# Side-chain swaps in a nanobody against a bacterial antitoxin domain

The target was a bacterial protein containing an antitoxin Xre/MbcA/ParS-like toxin-binding domain, and the binder was a 119-residue nanobody.

Target sequence: MANLKADLEYLRAQVISKATELFEGDQKMAEKWLSKPLPAIGNEVPINYIDTSERAQQLLDIIGRLEHGVWT

Starting nanobody: EVQLVESGGGLVQPGGSLTLSCAASGSVSALRTLAWYRQAPGKKRELVAGILVGMGTVYMDSVKGRFTISRDNAKNSVYLQMNSLRAEDTAVYYCAAGLSYRIHNPDYWGQGTLVTVSS

Backbone model:
Amino acid sequence: MANLKADLEYLRAQVISKATELFEGDQKMAEKWLSKPLPAIGNEVPINYIDTSERAQQLLDIIGRLEHGVWT
Amino acid sequence: EVQLVESGGGLVQPGGSLTLSCAASGSVSALRTLAWYRQAPGKKRELVAGILVGMGTVYMDSVKGRFTISRDNAKNSVYLQMNSLRAEDTAVYYCAAGLSYRIHNPDYWGQGTLVTVSS
């Protein structure tokens, strides 16, 4: 299953899912947040930023830190 | 801890503008969310607009394009610029802040400031 297109779609879905968890199930707000420039990635728009596995993983890491780092 | 003090509420005509202010004091460097909520009579309190510190802003659909949330880090203040006000914007507006990025679950609340939109 070495399909780069399928891998990116999977990672993109994970980014949306993780952002929805951050917004406590508010998927509409999470998707709007991902559709706007994000300072943490140089004001790129997250949903358009996911064009490599490295960028997708960067976004997953950012969202994970938002969920975990603020509680420590 | 953190104390939040709102100001700027009042009576305004439909179509008018109003700026709400929130002064934050105490352990403000630990805050990760800054938000405005509102509660109209007989309704549940709802998120109006929020700042995820370093991570952008969010707005409820009905105020997008009319309201702007902003922050002045030097003054530890948060603002809500409200334009094109409508009768349905009448509510007590609350400043809220959180220690996490879970903006729907803030940790600190102000006392509220009344905004009345009436002709």

The modelled site was largely hydrophobic, including target Phe23, Met29, Trp33, Leu38, Ala40, Leu66 and Val70. It also held the acidic Glu24 and Asp26 and the basic Lys32 and Lys36. Nanobody residues are numbered sequentially along the chain, not by an antibody scheme.

All structures and binding effects described here were predicted by computer, and none was measured at the bench. Each variant was made from and compared with the template, meaning the best design so far, initially the starting nanobody.

## CDR2 and CDR3 across the site

The Arg102Met swap changed a CDR3 residue that lay against target Glu24. It was predicted to destabilize the complex and was not kept. The model could not place the variant reliably, leaving its contacts unknown. Methionine is long and flexible but neutral, so the swap may have removed an attraction to the acidic Glu24.

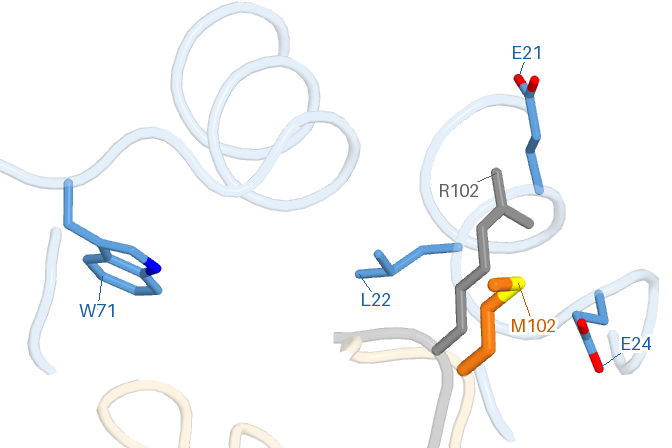
Arg102Met, with the old side chain in gray, the new one in orange, and target Glu21, Leu22, Glu24 and Trp71 in blue. Dashes in these pictures mark polar contacts in a single prediction; some don't hold up in repeat predictions, and the text doesn't count them.

In CDR2, Met55Val replaced a residue that made a backbone hydrogen bond to target Trp33 and nestled among target Leu38, Ala40 and Leu66. The modelled interaction got weaker, and the template kept methionine. No dependable bound structure emerged. Valine is also hydrophobic, but it was probably too short to span this patch.

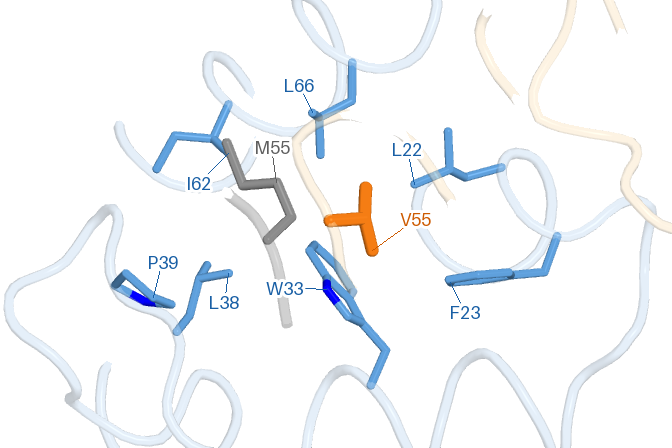
Met55Val among target residues including Trp33, Leu38, Ile62 and Leu66.

Val58Leu lengthened a CDR2 side chain that touched target Phe23, Met29 and Trp33. This variant came out behind in the prediction and was set aside. Its position on the target was uncertain, but if valine already filled the available space, leucine could have crowded it.

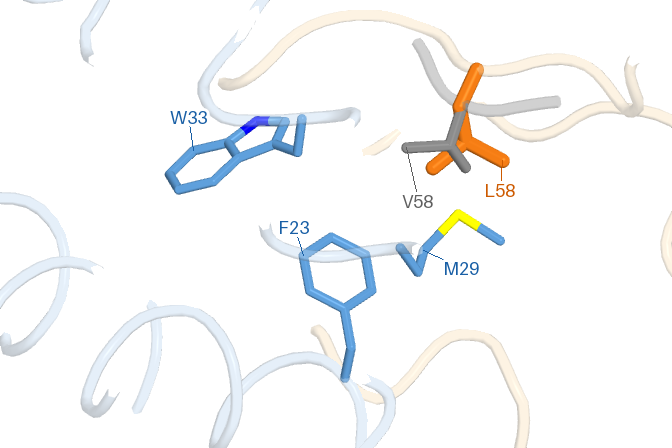
Val58Leu beside target Phe23, Met29 and Trp33.

Ser100Arg put a long, positive side chain into CDR3, where serine only grazed target Val70 and Trp71. By the model, the variant was less likely to bind, so serine stayed. No new contacts could be assigned. A bulky charged group may have been hard to accommodate beside those nonpolar residues.

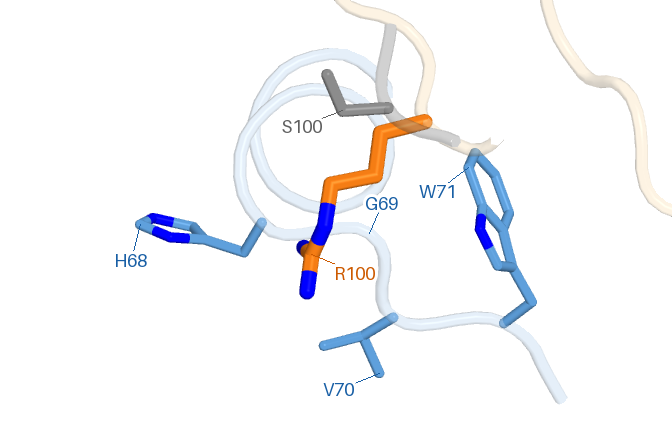
Ser100Arg near target His68, Gly69, Val70 and Trp71.

The Ile103Leu swap moved the branch point of a CDR3 side chain resting on target Phe23. The predicted interaction weakened, and the swap was dropped. The model settled on no clear binding arrangement. Since the two residues are alike in size and hydrophobicity, shape probably mattered, either against the ring or within the loop.

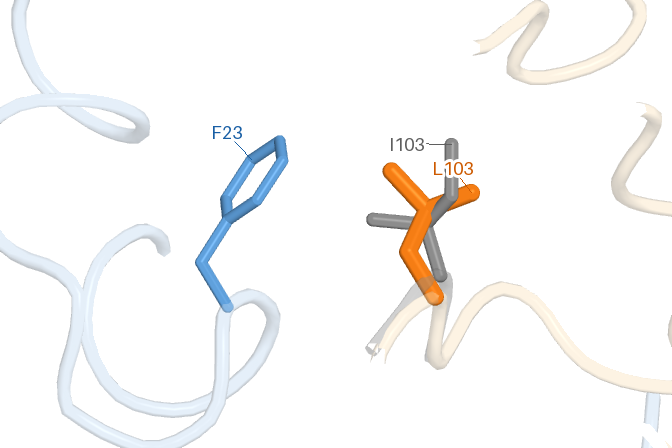
Ile103Leu with target Phe23, the variant laid onto the template's pose.

Met55Leu introduced a branched residue of similar volume where the nanobody's methionine met target Trp33, Leu38, Ala40 and Leu66. It fell behind the template in the prediction and was discarded. Its contacts could not be read with confidence. Leucine has less reach than methionine, which suggested that hydrophobic volume alone was not enough here.

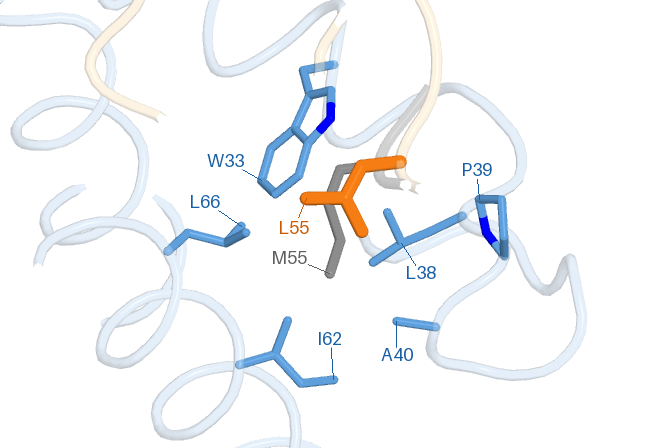
Met55Leu with target Trp33, Leu38, Pro39, Ala40, Ile62 and Leu66.

Ser100Gly removed the small CDR3 side chain at the fringe of target Val70 and Trp71. The model predicted a less stable complex, leaving the template unchanged. The variant had no well-defined placement. Glycine gives a backbone more freedom, so it may have loosened a loop whose next several residues all touched the target.

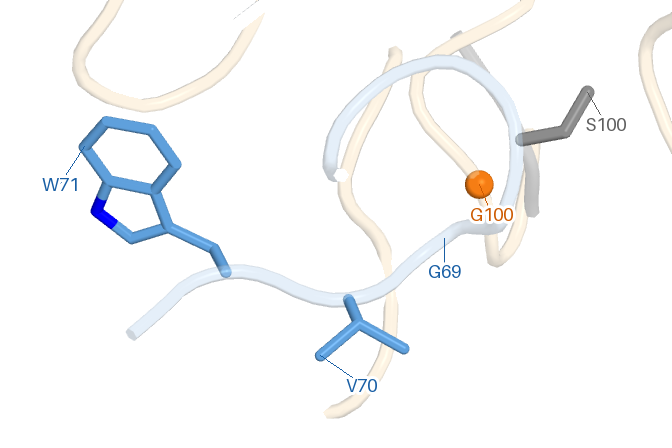
Ser100Gly near target Gly69, Val70 and Trp71.

With Val58Tyr, an aromatic ring replaced the CDR2 valine seated against target Phe23, Met29 and Trp33. Binding became less likely, by the model, and valine was retained. There was no trustworthy structure to inspect. Together with the leucine result, this pointed to limited room at position 58.

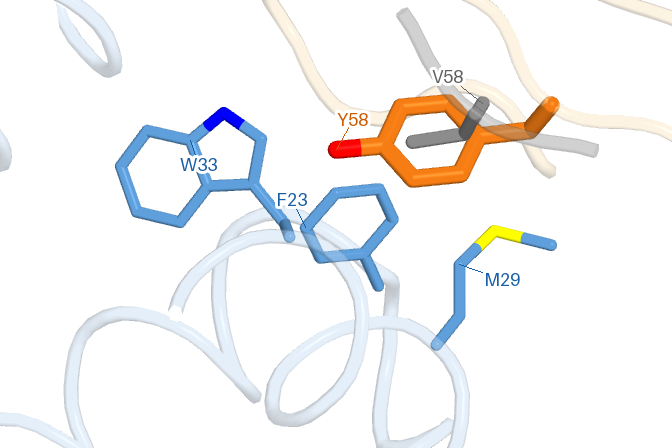
Val58Tyr beside target Phe23, Met29 and Trp33.

Gly54Phe added a large ring in CDR2, where glycine made only glancing contact with target Pro39 and Ala40. The swap was predicted to destabilize the complex and went no further. Where the ring would sit remained unclear. It may have lacked space, or the loop may have needed a backbone shape that glycine adopts most easily.

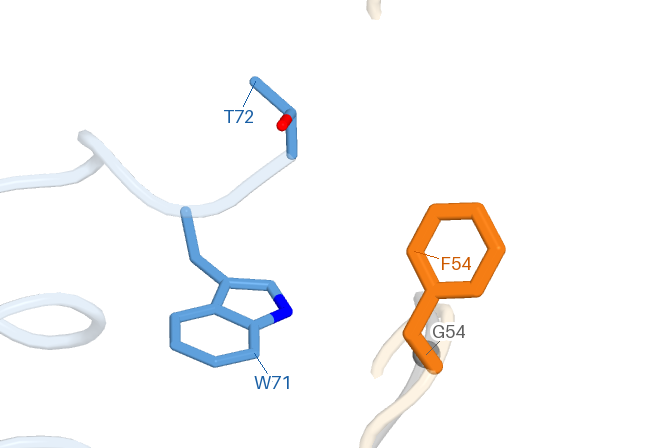
Gly54Phe with target Trp71 and Thr72.

## Around target Leu66 and Val70

Tyr101Leu exchanged the CDR3 ring lying against target Leu66 and Val70 for a smaller aliphatic group. The modelled interaction got weaker, so tyrosine remained. Although the variant's contacts were unresolved, a plausible reading was that leucine could not cover the surface as the broad ring did.

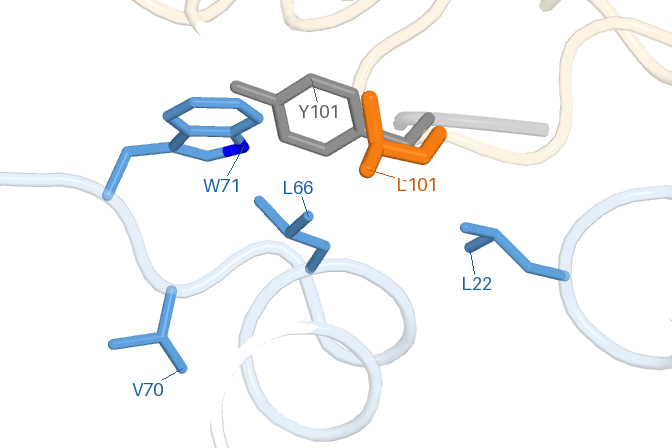
Tyr101Leu among target Leu22, Leu66, Val70 and Trp71.

Met55Ile placed a branch next to the CDR2 backbone, where methionine was hydrogen-bonded through that backbone to target Trp33 and touched Leu38, Ala40 and Leu66. The variant came out behind in the prediction and was not carried forward. It gave no reliable complex. Like valine and leucine, isoleucine is branched and shorter than methionine, so it too may have lacked reach.

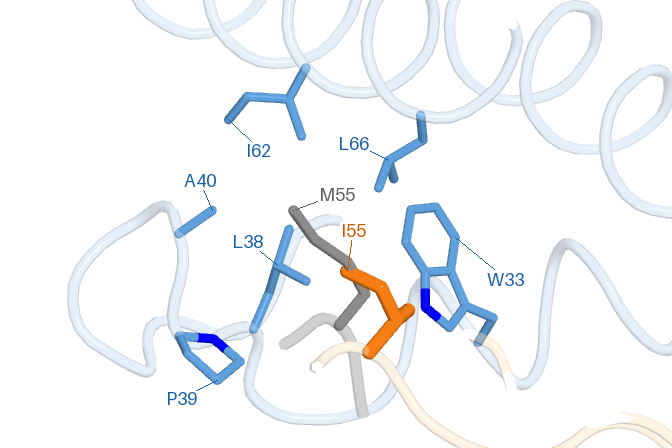
Met55Ile with target Trp33, Leu38, Pro39, Ala40, Ile62 and Leu66.

## CDR1

Arg32Trp replaced a nanobody arginine that leaned on target Val70. The model rated this variant less likely to bind, and the template stood. With the bound geometry in doubt, contacts could not explain the result. The rigid indole may have fitted less readily than a flexible arginine, whose charged tip can stay in water.

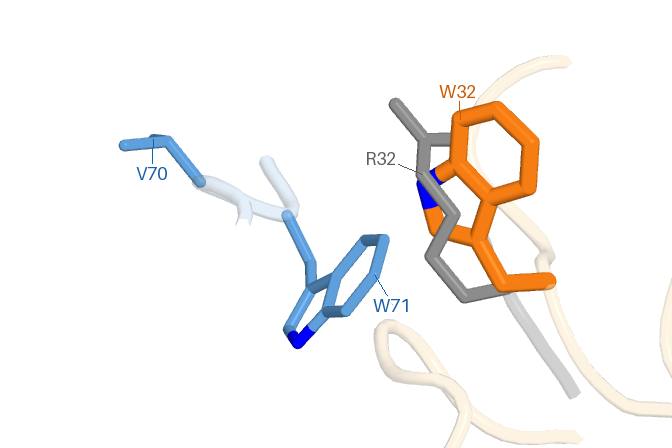
Arg32Trp beside target Val70 and Trp71.

Thr33Val exchanged a hydroxyl for a methyl group on a nanobody residue with no consistent target contact. It came out about level in the prediction, and threonine was kept. Valine also made no lasting contact. Elsewhere, nanobody His104 gained a backbone hydrogen bond to target Glu24, without a clear overall benefit.

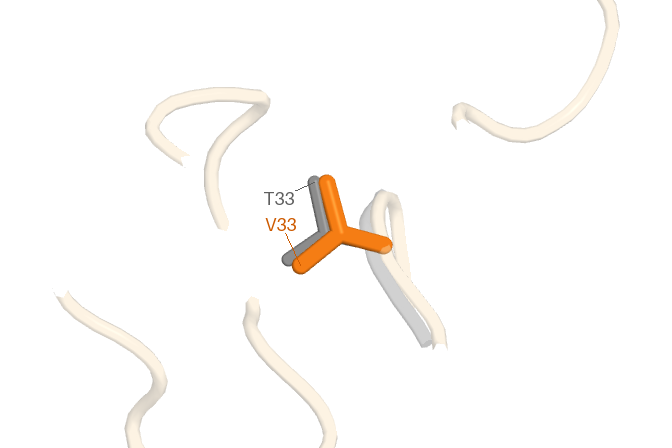
Thr33Val, with no target residue close enough to be drawn.

## The acidic residues and the hydrophobic patch

His104Ile changed a CDR3 residue that touched target Phe23 and Asp26 and formed a hydrogen bond to the latter. A weaker modelled interaction followed, and histidine stayed. The model offered no firm placement. Isoleucine's side chain cannot form hydrogen bonds, so loss of the polar link to Asp26 was a likely cost.

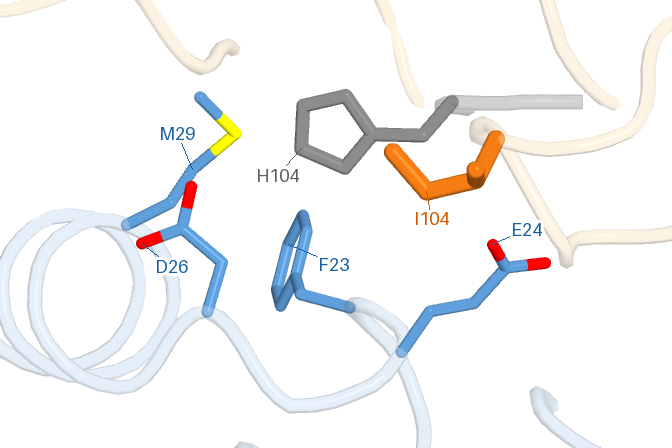
His104Ile with target Phe23, Glu24, Asp26 and Met29.

Met55Tyr put an aromatic ring in place of the CDR2 methionine that contacted target Trp33, Leu38, Ala40 and Leu66. It was predicted to stabilize the complex greatly, and the variant became the template. Tyrosine preserved the backbone hydrogen bond to Trp33 and the hydrophobic contacts, and it also reached target Ile62. Its long, flat side chain probably filled the patch more fully than methionine or the shorter branched residues could.

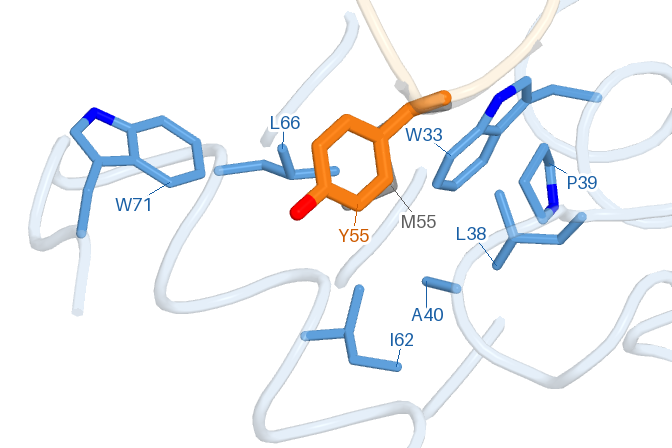
Met55Tyr among target residues including Trp33, Leu38, Ala40, Ile62 and Leu66.

Tyr101Glu was made on the Tyr55 template, in which the CDR3 tyrosine lay against target Leu66 and Trp71. The variant came out far behind in the prediction and was dropped. No credible binding arrangement remained. Glutamate removed the ring and brought a charge toward nonpolar surface, where shedding water would be costly. As with leucine, the result suggested that this position favored an aromatic face.

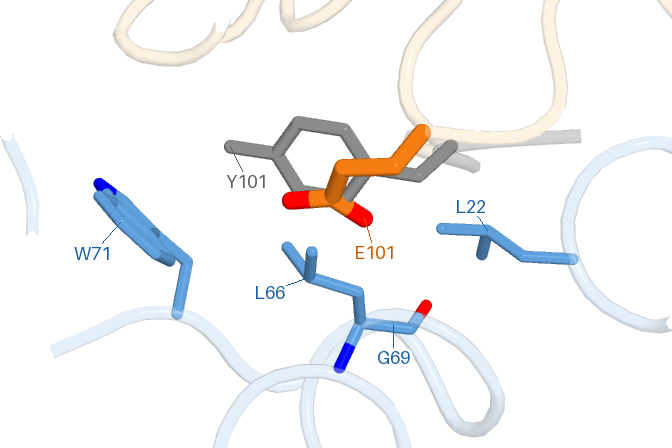
Tyr101Glu with target Leu22, Leu66, Gly69 and Trp71.

Asn105Leu, also made on the Tyr55 template, replaced a CDR3 asparagine that only brushed target Glu24. The modelled interaction got stronger, making this variant the template. Leucine sat more fully against Glu24, while nanobody Arg102 gained a salt bridge to that glutamate and His104 came into contact with it. Leucine may have covered the nonpolar stem of Glu24 and helped settle the loop around it.

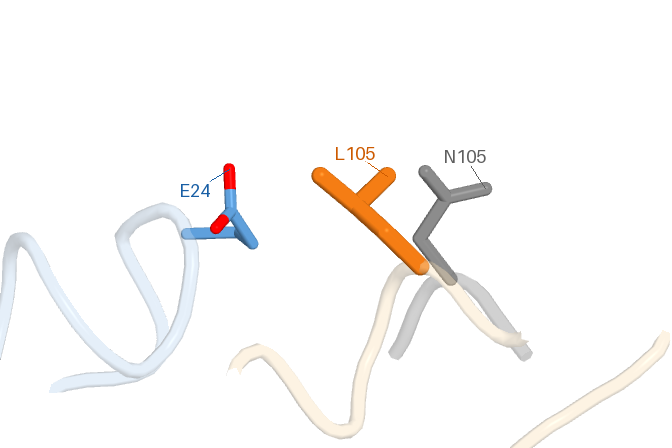
Asn105Leu beside target Glu24.

## The whole interface

The best design in the series was Met55Tyr + Asn105Leu. It came out far ahead of the starting nanobody in the prediction, although confidence in its modelled interface was only moderate.

Final nanobody: EVQLVESGGGLVQPGGSLTLSCAASGSVSALRTLAWYRQAPGKKRELVAGILVGYGTVYMDSVKGRFTISRDNAKNSVYLQMNSLRAEDTAVYYCAAGLSYRIHLPDYWGQGTLVTVSS

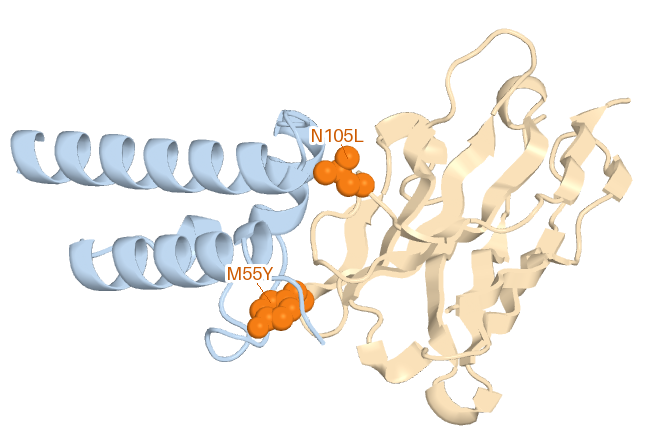
The whole final complex, with the target in pale blue, the nanobody in pale orange and the Met55Tyr + Asn105Leu side chains as orange spheres.

In this model, nanobody Arg32 lay against target Trp71, and framework Leu47 still touched target Met29. The starting salt bridge between nanobody Asp61 and target Lys32 was no longer seen. Nanobody Lys64 remained near the like charges of target Lys32 and Lys36, a possible repulsion that no variant tested.

For this target, the predictions favored a binder with aromatic rings on the hydrophobic patch: Tyr55 reaching target Leu38, Ala40, Ile62 and Leu66, and Tyr101 covering target Leu66 and Trp71. Around target Phe23 they favored a compact Val58 and the particular shape of Ile103, alongside the untested Leu52. At the acidic residues they favored a positive Arg102 and a nonpolar Leu105 against target Glu24, with His104 hydrogen-bonded to target Asp26.

The predictions disfavored shorter branched residues at binder position 55, larger ones at 58, loss of the ring at 101, and nonpolar replacements at 102 and 104. They also preferred Arg32, Gly54 and Ser100 to every alternative tried, so even a position with little target contact was not necessarily free to change.